Mutating a nanobody against a PIN domain protein from Algoriphagus

The target was a PIN domain-containing protein from Algoriphagus: MVSSFFLDSDVILDFLLDRNPFNFSADEIFEKGYNRNIQIFFSSLTVANIHYLLRKQYGNDGALNKIAELLSFCQILPVTEKEIFDAIKSGFSDFEYAIQYFTAIQNSDIKGIITRNLSDYKKSKIPVFSPESFLSTFK

The starting binder was a nanobody (VHH) of 117 residues: QLQLVESGGGLVQAGGSLRLSCTASGSAKSMGWFRQGPGKEREFVAVIDFSDGNKYYVDSVKGRFTISRDNAKNTLYLQMNSLKSEDTAVYYCAARVKGVRLYKAYWGKGTRVTVSS

The site centred on a helical stretch of the target, where the aromatic F24 lay near the acidic D18, D27, E28 and E31. Binder residues F34, V47, A94 and R96 gathered around target F24, while binder K29, R42 and R96 formed salt bridges with the acids. From the binder's third hypervariable loop, CDR3, L102 reached target F15 and Y34. Residues are numbered sequentially along each chain, without an antibody numbering scheme.

No experiment stands behind these structures or binding outcomes; all are computed predictions. Each variant was made from the best design so far, called the template.

The first mutation was A105V, near the end of CDR3, where alanine only grazed target F24, D27 and E28. Predicted binding went up sharply. The valine rested against F24 and E28, and binder L102 gained contact with target E31, although R96 no longer pressed against target D27. The branched side chain probably filled space that alanine had left open beside the aromatic ring. This variant became the template.

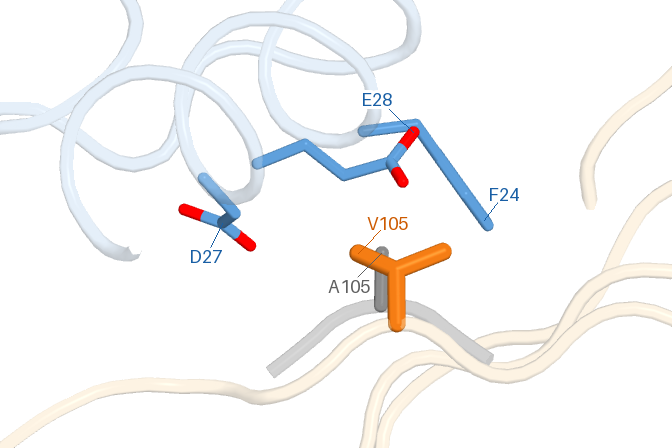
A105V beside target F24, D27 and E28, with the old side chain gray, the new one orange and target residues blue. The close-ups each come from a single predicted structure, whose polar contacts are dashed; the discussion ignores those that don't recur across predictions.

R101F replaced a CDR3 arginine that lay against target Y34. When evaluated, the variant was predicted to bind about as tightly as the template. The phenylalanine kept Y34 and also reached target E69 and F73. Touching more of the surface was evidently not enough, and the mutation was not kept.

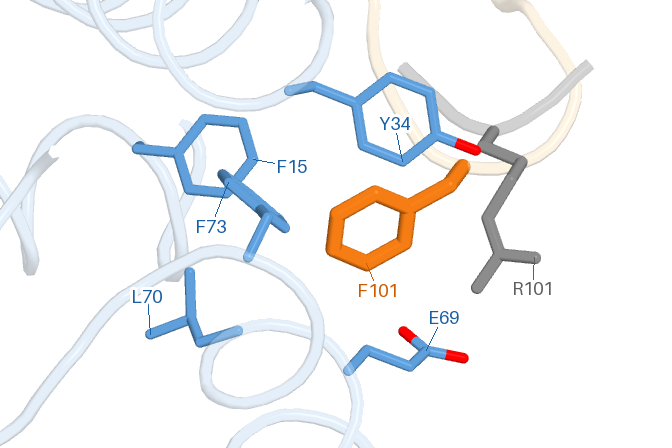
R101F with target F15, Y34, E69, L70 and F73.

R101F+Y103V+K104R changed three CDR3 residues. R101 had touched target Y34, Y103 had leaned on target D27, and K104 had formed a salt bridge with target E31. Against the target, the modelled variant performed on par with the template. F101 now met target F15, E69, L70 and F73, and binder L102 added target F30. V103 and R104 preserved their predecessors' contacts. The extra hydrophobic contacts brought no clear benefit, and the template stood.

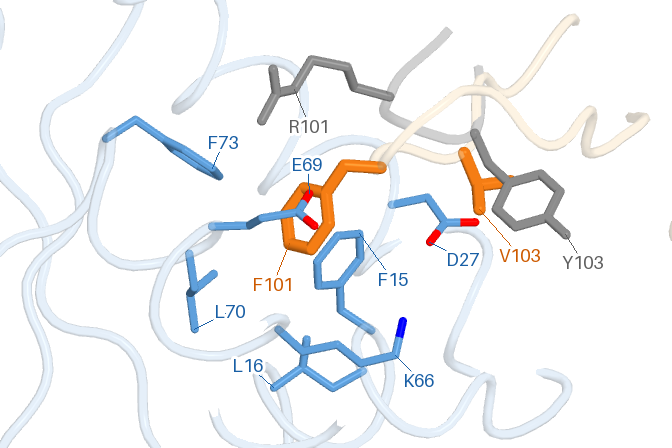
R101F and Y103V with target residues including F15, D27, L70 and F73.

D52N+R101F+Y103V combined the same replacements next to target Y34 and D27 with a change at D52, a CDR2 residue with no lasting target contact. Predicted binding stayed about level. N52 also remained uninvolved, while F101, L102 and V103 repeated the contacts of the preceding variant. Removing a charge outside the interface apparently mattered little, and these mutations were set aside.

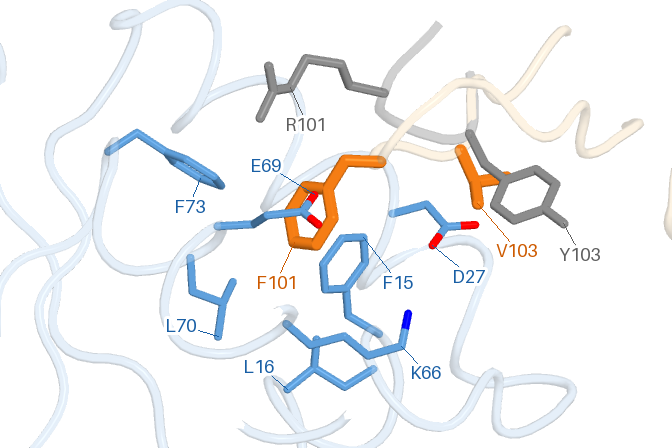
R101F and Y103V near target F15, L16, D27, E69 and F73.

D49G+Y56L+R96L altered both the CDR2 region and the base of CDR3. D49 had made a hydrogen bond to target N20 while lying near the like-charged D18, and Y56 had rested on N20. R96 had bridged to target D18 and D27 and lain across N23 and F24. The resulting nanobody was predicted to be a far looser binder than the template. It could not be placed reliably on the target, so no new contacts could be read. Losing several polar anchors was a plausible cause, but no single mutation could be blamed.

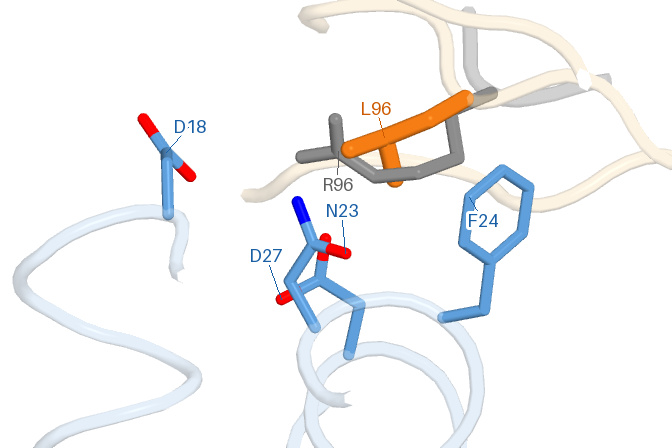
R96L with target D18, N23, F24 and D27.

K104R alone exchanged the lysine paired with target E31 for another basic residue. In the prediction, this variant performed as well as the template, which was retained. Arginine kept the salt bridge, suggesting that either positive side chain could serve.

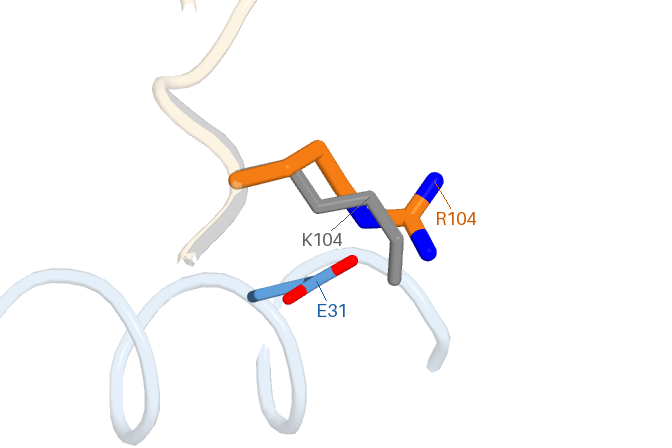
K104R beside target E31.

G32W placed tryptophan just after CDR1, where glycine had made only glancing contact with target F24. Predicted binding fell steeply. The indole touched target P21, N23 and F24, and binder W107 also reached F24. However, binder V47 lost F24, E41 lost target S133, and K104 lost its salt bridge to target E31. The large ring probably acted as a wedge, making contacts of its own while displacing established ones.

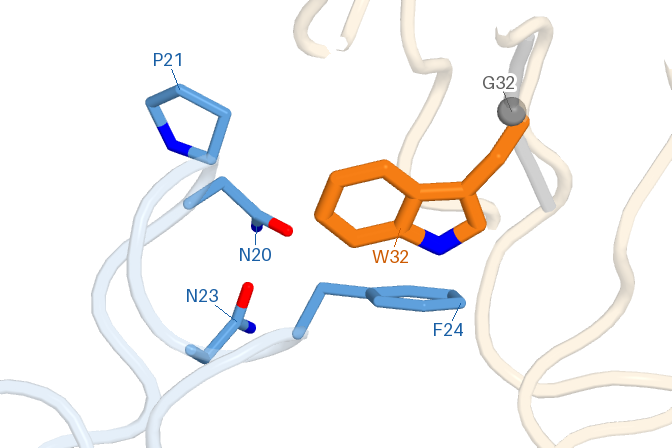
G32W with target N20, P21, N23 and F24.

L102E put an acid in place of the CDR3 leucine nestled against target F15, E31 and Y34. On evaluation, the variant was predicted to bind more loosely than the template. The glutamate found no stable partner. Its carboxylate was probably ill suited to the aromatic patch, being costly to remove from water and liable to repulsion by E31.

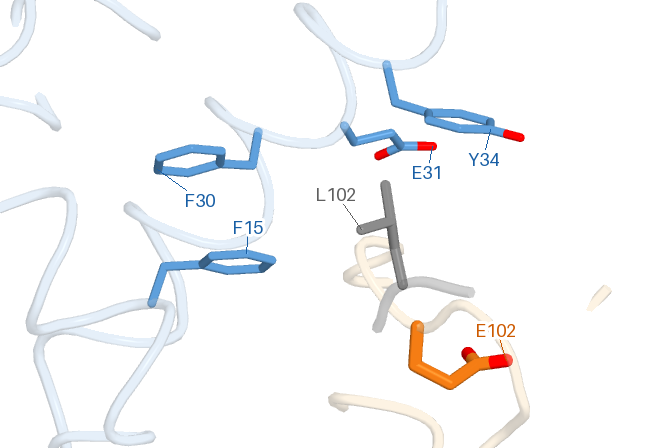
L102E with target F15, F30, E31 and Y34.

S30D+A94V+R101Y was also built on the A105V template. S30, in CDR1, had skimmed target N20 and F24, A94 had sat against F24, and R101 against target Y34. The variant's computed performance matched the template's. D30 and V94 both touched F24, Y101 spread over target F15, Y34, E69 and F73, and L102 reached target F30. Meanwhile, binder D49 left target D18 and N20, and V105 lost F24. Gains and losses may have cancelled, and nothing was carried forward.

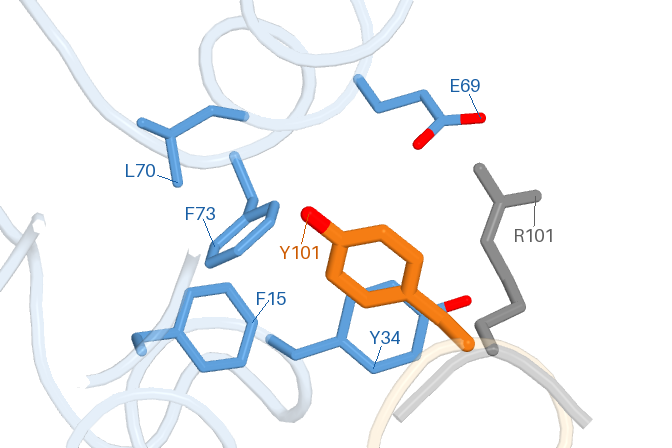
R101Y with target F15, Y34, E69, L70 and F73.

Y103V by itself shortened the CDR3 side chain lying on target D27. Predicted binding stayed put, as did the template. Valine still reached D27, so the tyrosine's ring and hydroxyl appeared dispensable.

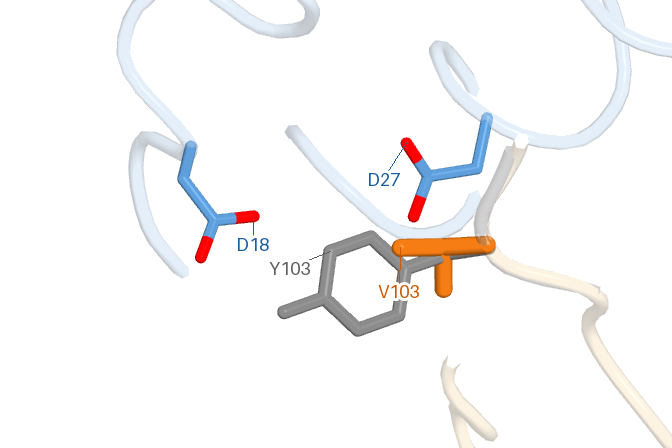
Y103V beside target D18 and D27.

N54K+Y103T+K104R changed a CDR2 asparagine with no regular partner, along with the residues facing target D27 and E31. The resulting binder was predicted to be about as tight as the template and was not adopted. K54 stayed out of the interface, T103 touched D27, and R104 both lay against E31 and paired with its charge. Binder K29 lost its salt bridge to target D18, possibly offsetting any gain.

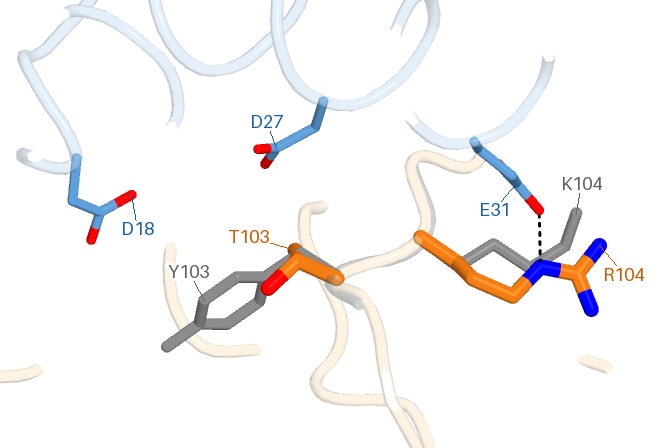
K104R and Y103T with target D18, D27 and E31.

R101K made a conservative exchange at the arginine next to target Y34. Against the target, the variant was predicted to perform on par with the template. Lysine kept the same contact, which suggested that arginine's guanidinium group had no special role there. The template was unchanged.

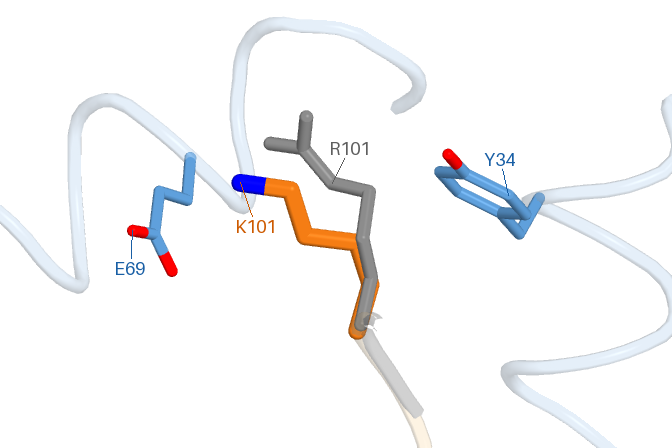
R101K beside target Y34 and E69.

S30R+G32L+D49T replaced S30 and G32, which lightly brushed target F24, and D49, the hydrogen-bond partner of target N20. Predicted binding dropped greatly, and no dependable bound arrangement emerged. Crowding at position 32 would fit the G32W result, but the bulky arginine or the loss of D49 could also have contributed.

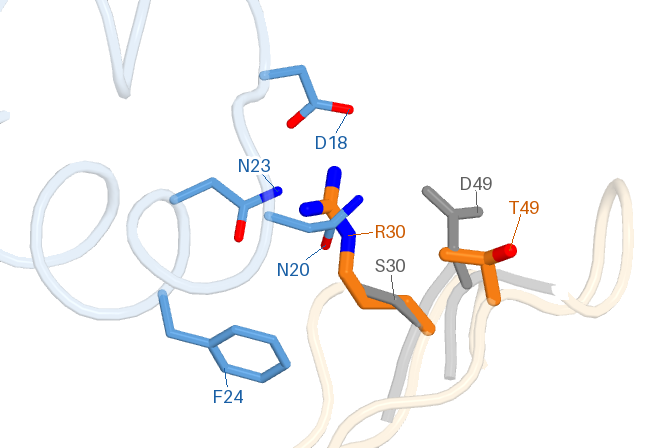
S30R and D49T, laid onto the earlier design's pose, with target D18, N20, N23 and F24.

K55T+Y103H+V105P involved a lysine near CDR2 that had no persistent contact, the tyrosine on target D27, and the valine on target F24 and E28. The evaluation predicted a looser binder than the template. T55 remained uninvolved, and H103 only grazed target D18 and D27. P105 touched D27, E28 and E31 but not F24, and binder L102 lost target E31. Proline may have reshaped the loop and given up useful hydrophobic contact, although its effect was not isolated.

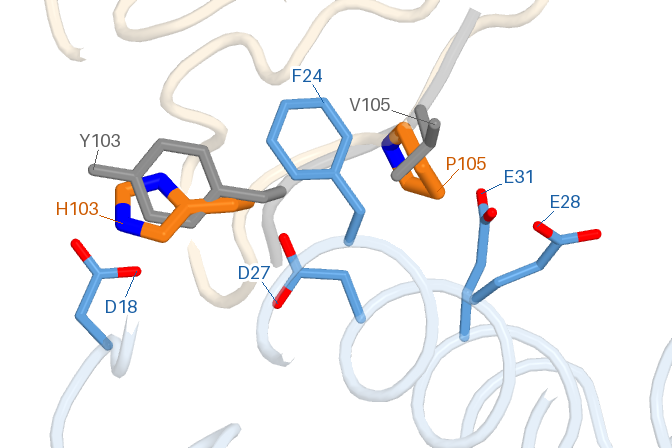
V105P and Y103H with target D18, F24, D27, E28 and E31.

K98P introduced proline at a CDR3 position that did not steadily engage the target. The modelled variant performed about as well as the template and did not replace it. Proline formed no lasting contact either, and the loop apparently tolerated its restricted backbone.

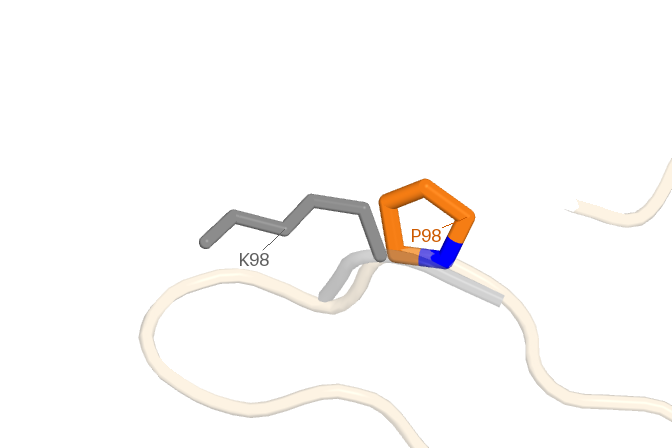
K98P, with no target residue close enough to be drawn.

G32L+D49H+R101W enlarged the glycine near target F24, the aspartate bonded to target N20 and the arginine on target Y34. Predicted binding went down sharply, and the nanobody had no well-defined position on the target. Other aromatic residues had been tolerated at 101, so suspicion fell more on positions 32 and 49, though the three effects could not be separated.

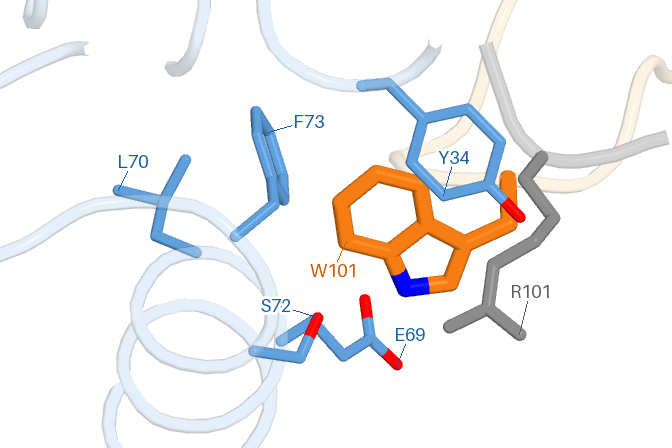
R101W with target Y34, E69, L70, S72 and F73.

K98P+R101F+Y103V changed the uninvolved CDR3 lysine together with the residues touching target Y34 and D27. The resulting nanobody was predicted to bind more tightly than the template. F101 settled among target F15, L16, K66, E69, L70 and F73, and V103 kept D27. Binder L102 gained target F30, and V105 gained target D27, while P98 still had no steady partner.

Each mutation had been neutral alone, and R101F+Y103V had been neutral alongside either K104R or D52N. The benefit therefore seemed to depend on the combination. Proline may have favored a loop shape that seated the phenylalanine more fully in this largely hydrophobic patch. The variant became the template.

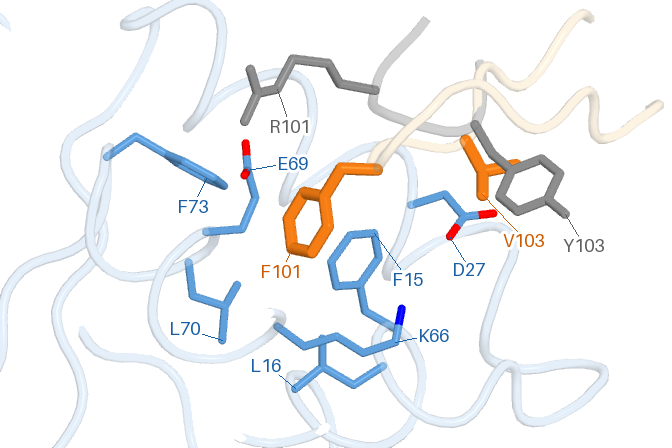
R101F and Y103V with target F15, L16, D27, K66, E69, L70 and F73.

R96Y removed the arginine that paired with target D18 and D27 and lay along N23 and F24. Against the target, this variant was predicted to perform far worse than the new template. Tyrosine retained N23 and F24 and made a hydrogen bond to D18, and the backbone of binder V105 bonded to D27. However, the arginine's salt bridges were gone, as was the one from binder K29 to D18, and L102 lost target F30. Neutral hydrogen bonds apparently could not replace a positive charge between these acids.

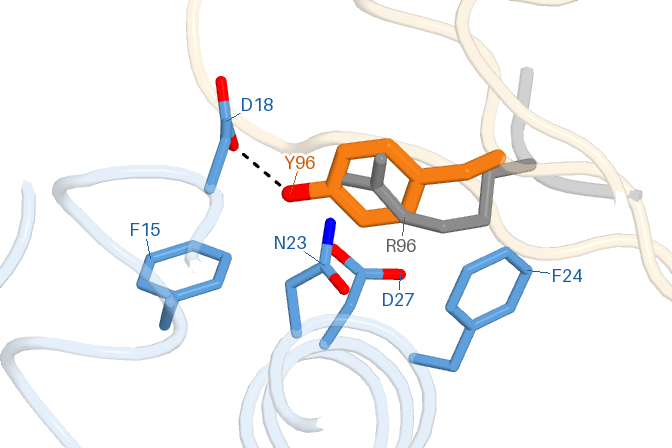
R96Y with target F15, D18, N23, F24 and D27.

The best design overall was K98P+R101F+Y103V+A105V, which had a confidently modelled interface and was predicted to bind far better than the starting nanobody. Its sequence was: QLQLVESGGGLVQAGGSLRLSCTASGSAKSMGWFRQGPGKEREFVAVIDFSDGNKYYVDSVKGRFTISRDNAKNTLYLQMNSLKSEDTAVYYCAARVPGVFLVKVYWGKGTRVTVSS

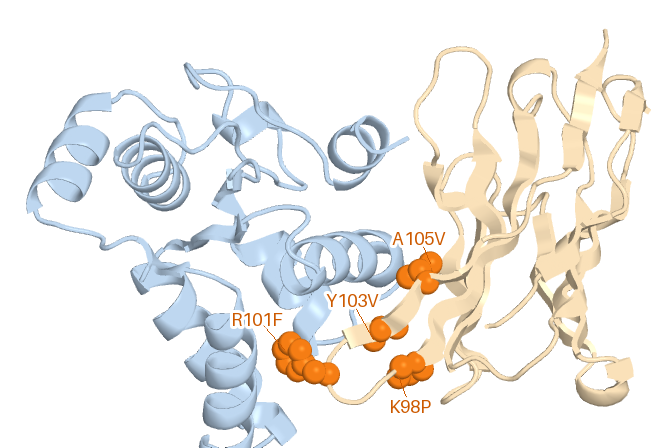
The whole final complex, with the target pale blue, the binder pale orange and the side chains that differ from the start as orange spheres.

The predictions favored a binder that enclosed target F24 closely and met the surrounding acids with positive charge. Valine at binder position 105 gave the clearest gain, joining F34, V47 and A94 around that ring. Arginine at 96 appeared central, whereas either lysine or arginine served at 104. Binder K29, R42 and W107 supplied further polar contacts but were never varied.

Toward target F15 and F73, the predictions favored hydrophobic side chains: leucine at binder position 102, and phenylalanine at 101 when accompanied by proline at 98 and valine at 103. They argued against bulk at 32, an acid at 102 and loss of the charge at 96. Proline at 105 and replacements of binder D49 also appeared only in variants with weaker predicted binding, but always with other mutations, so the case against them was less certain.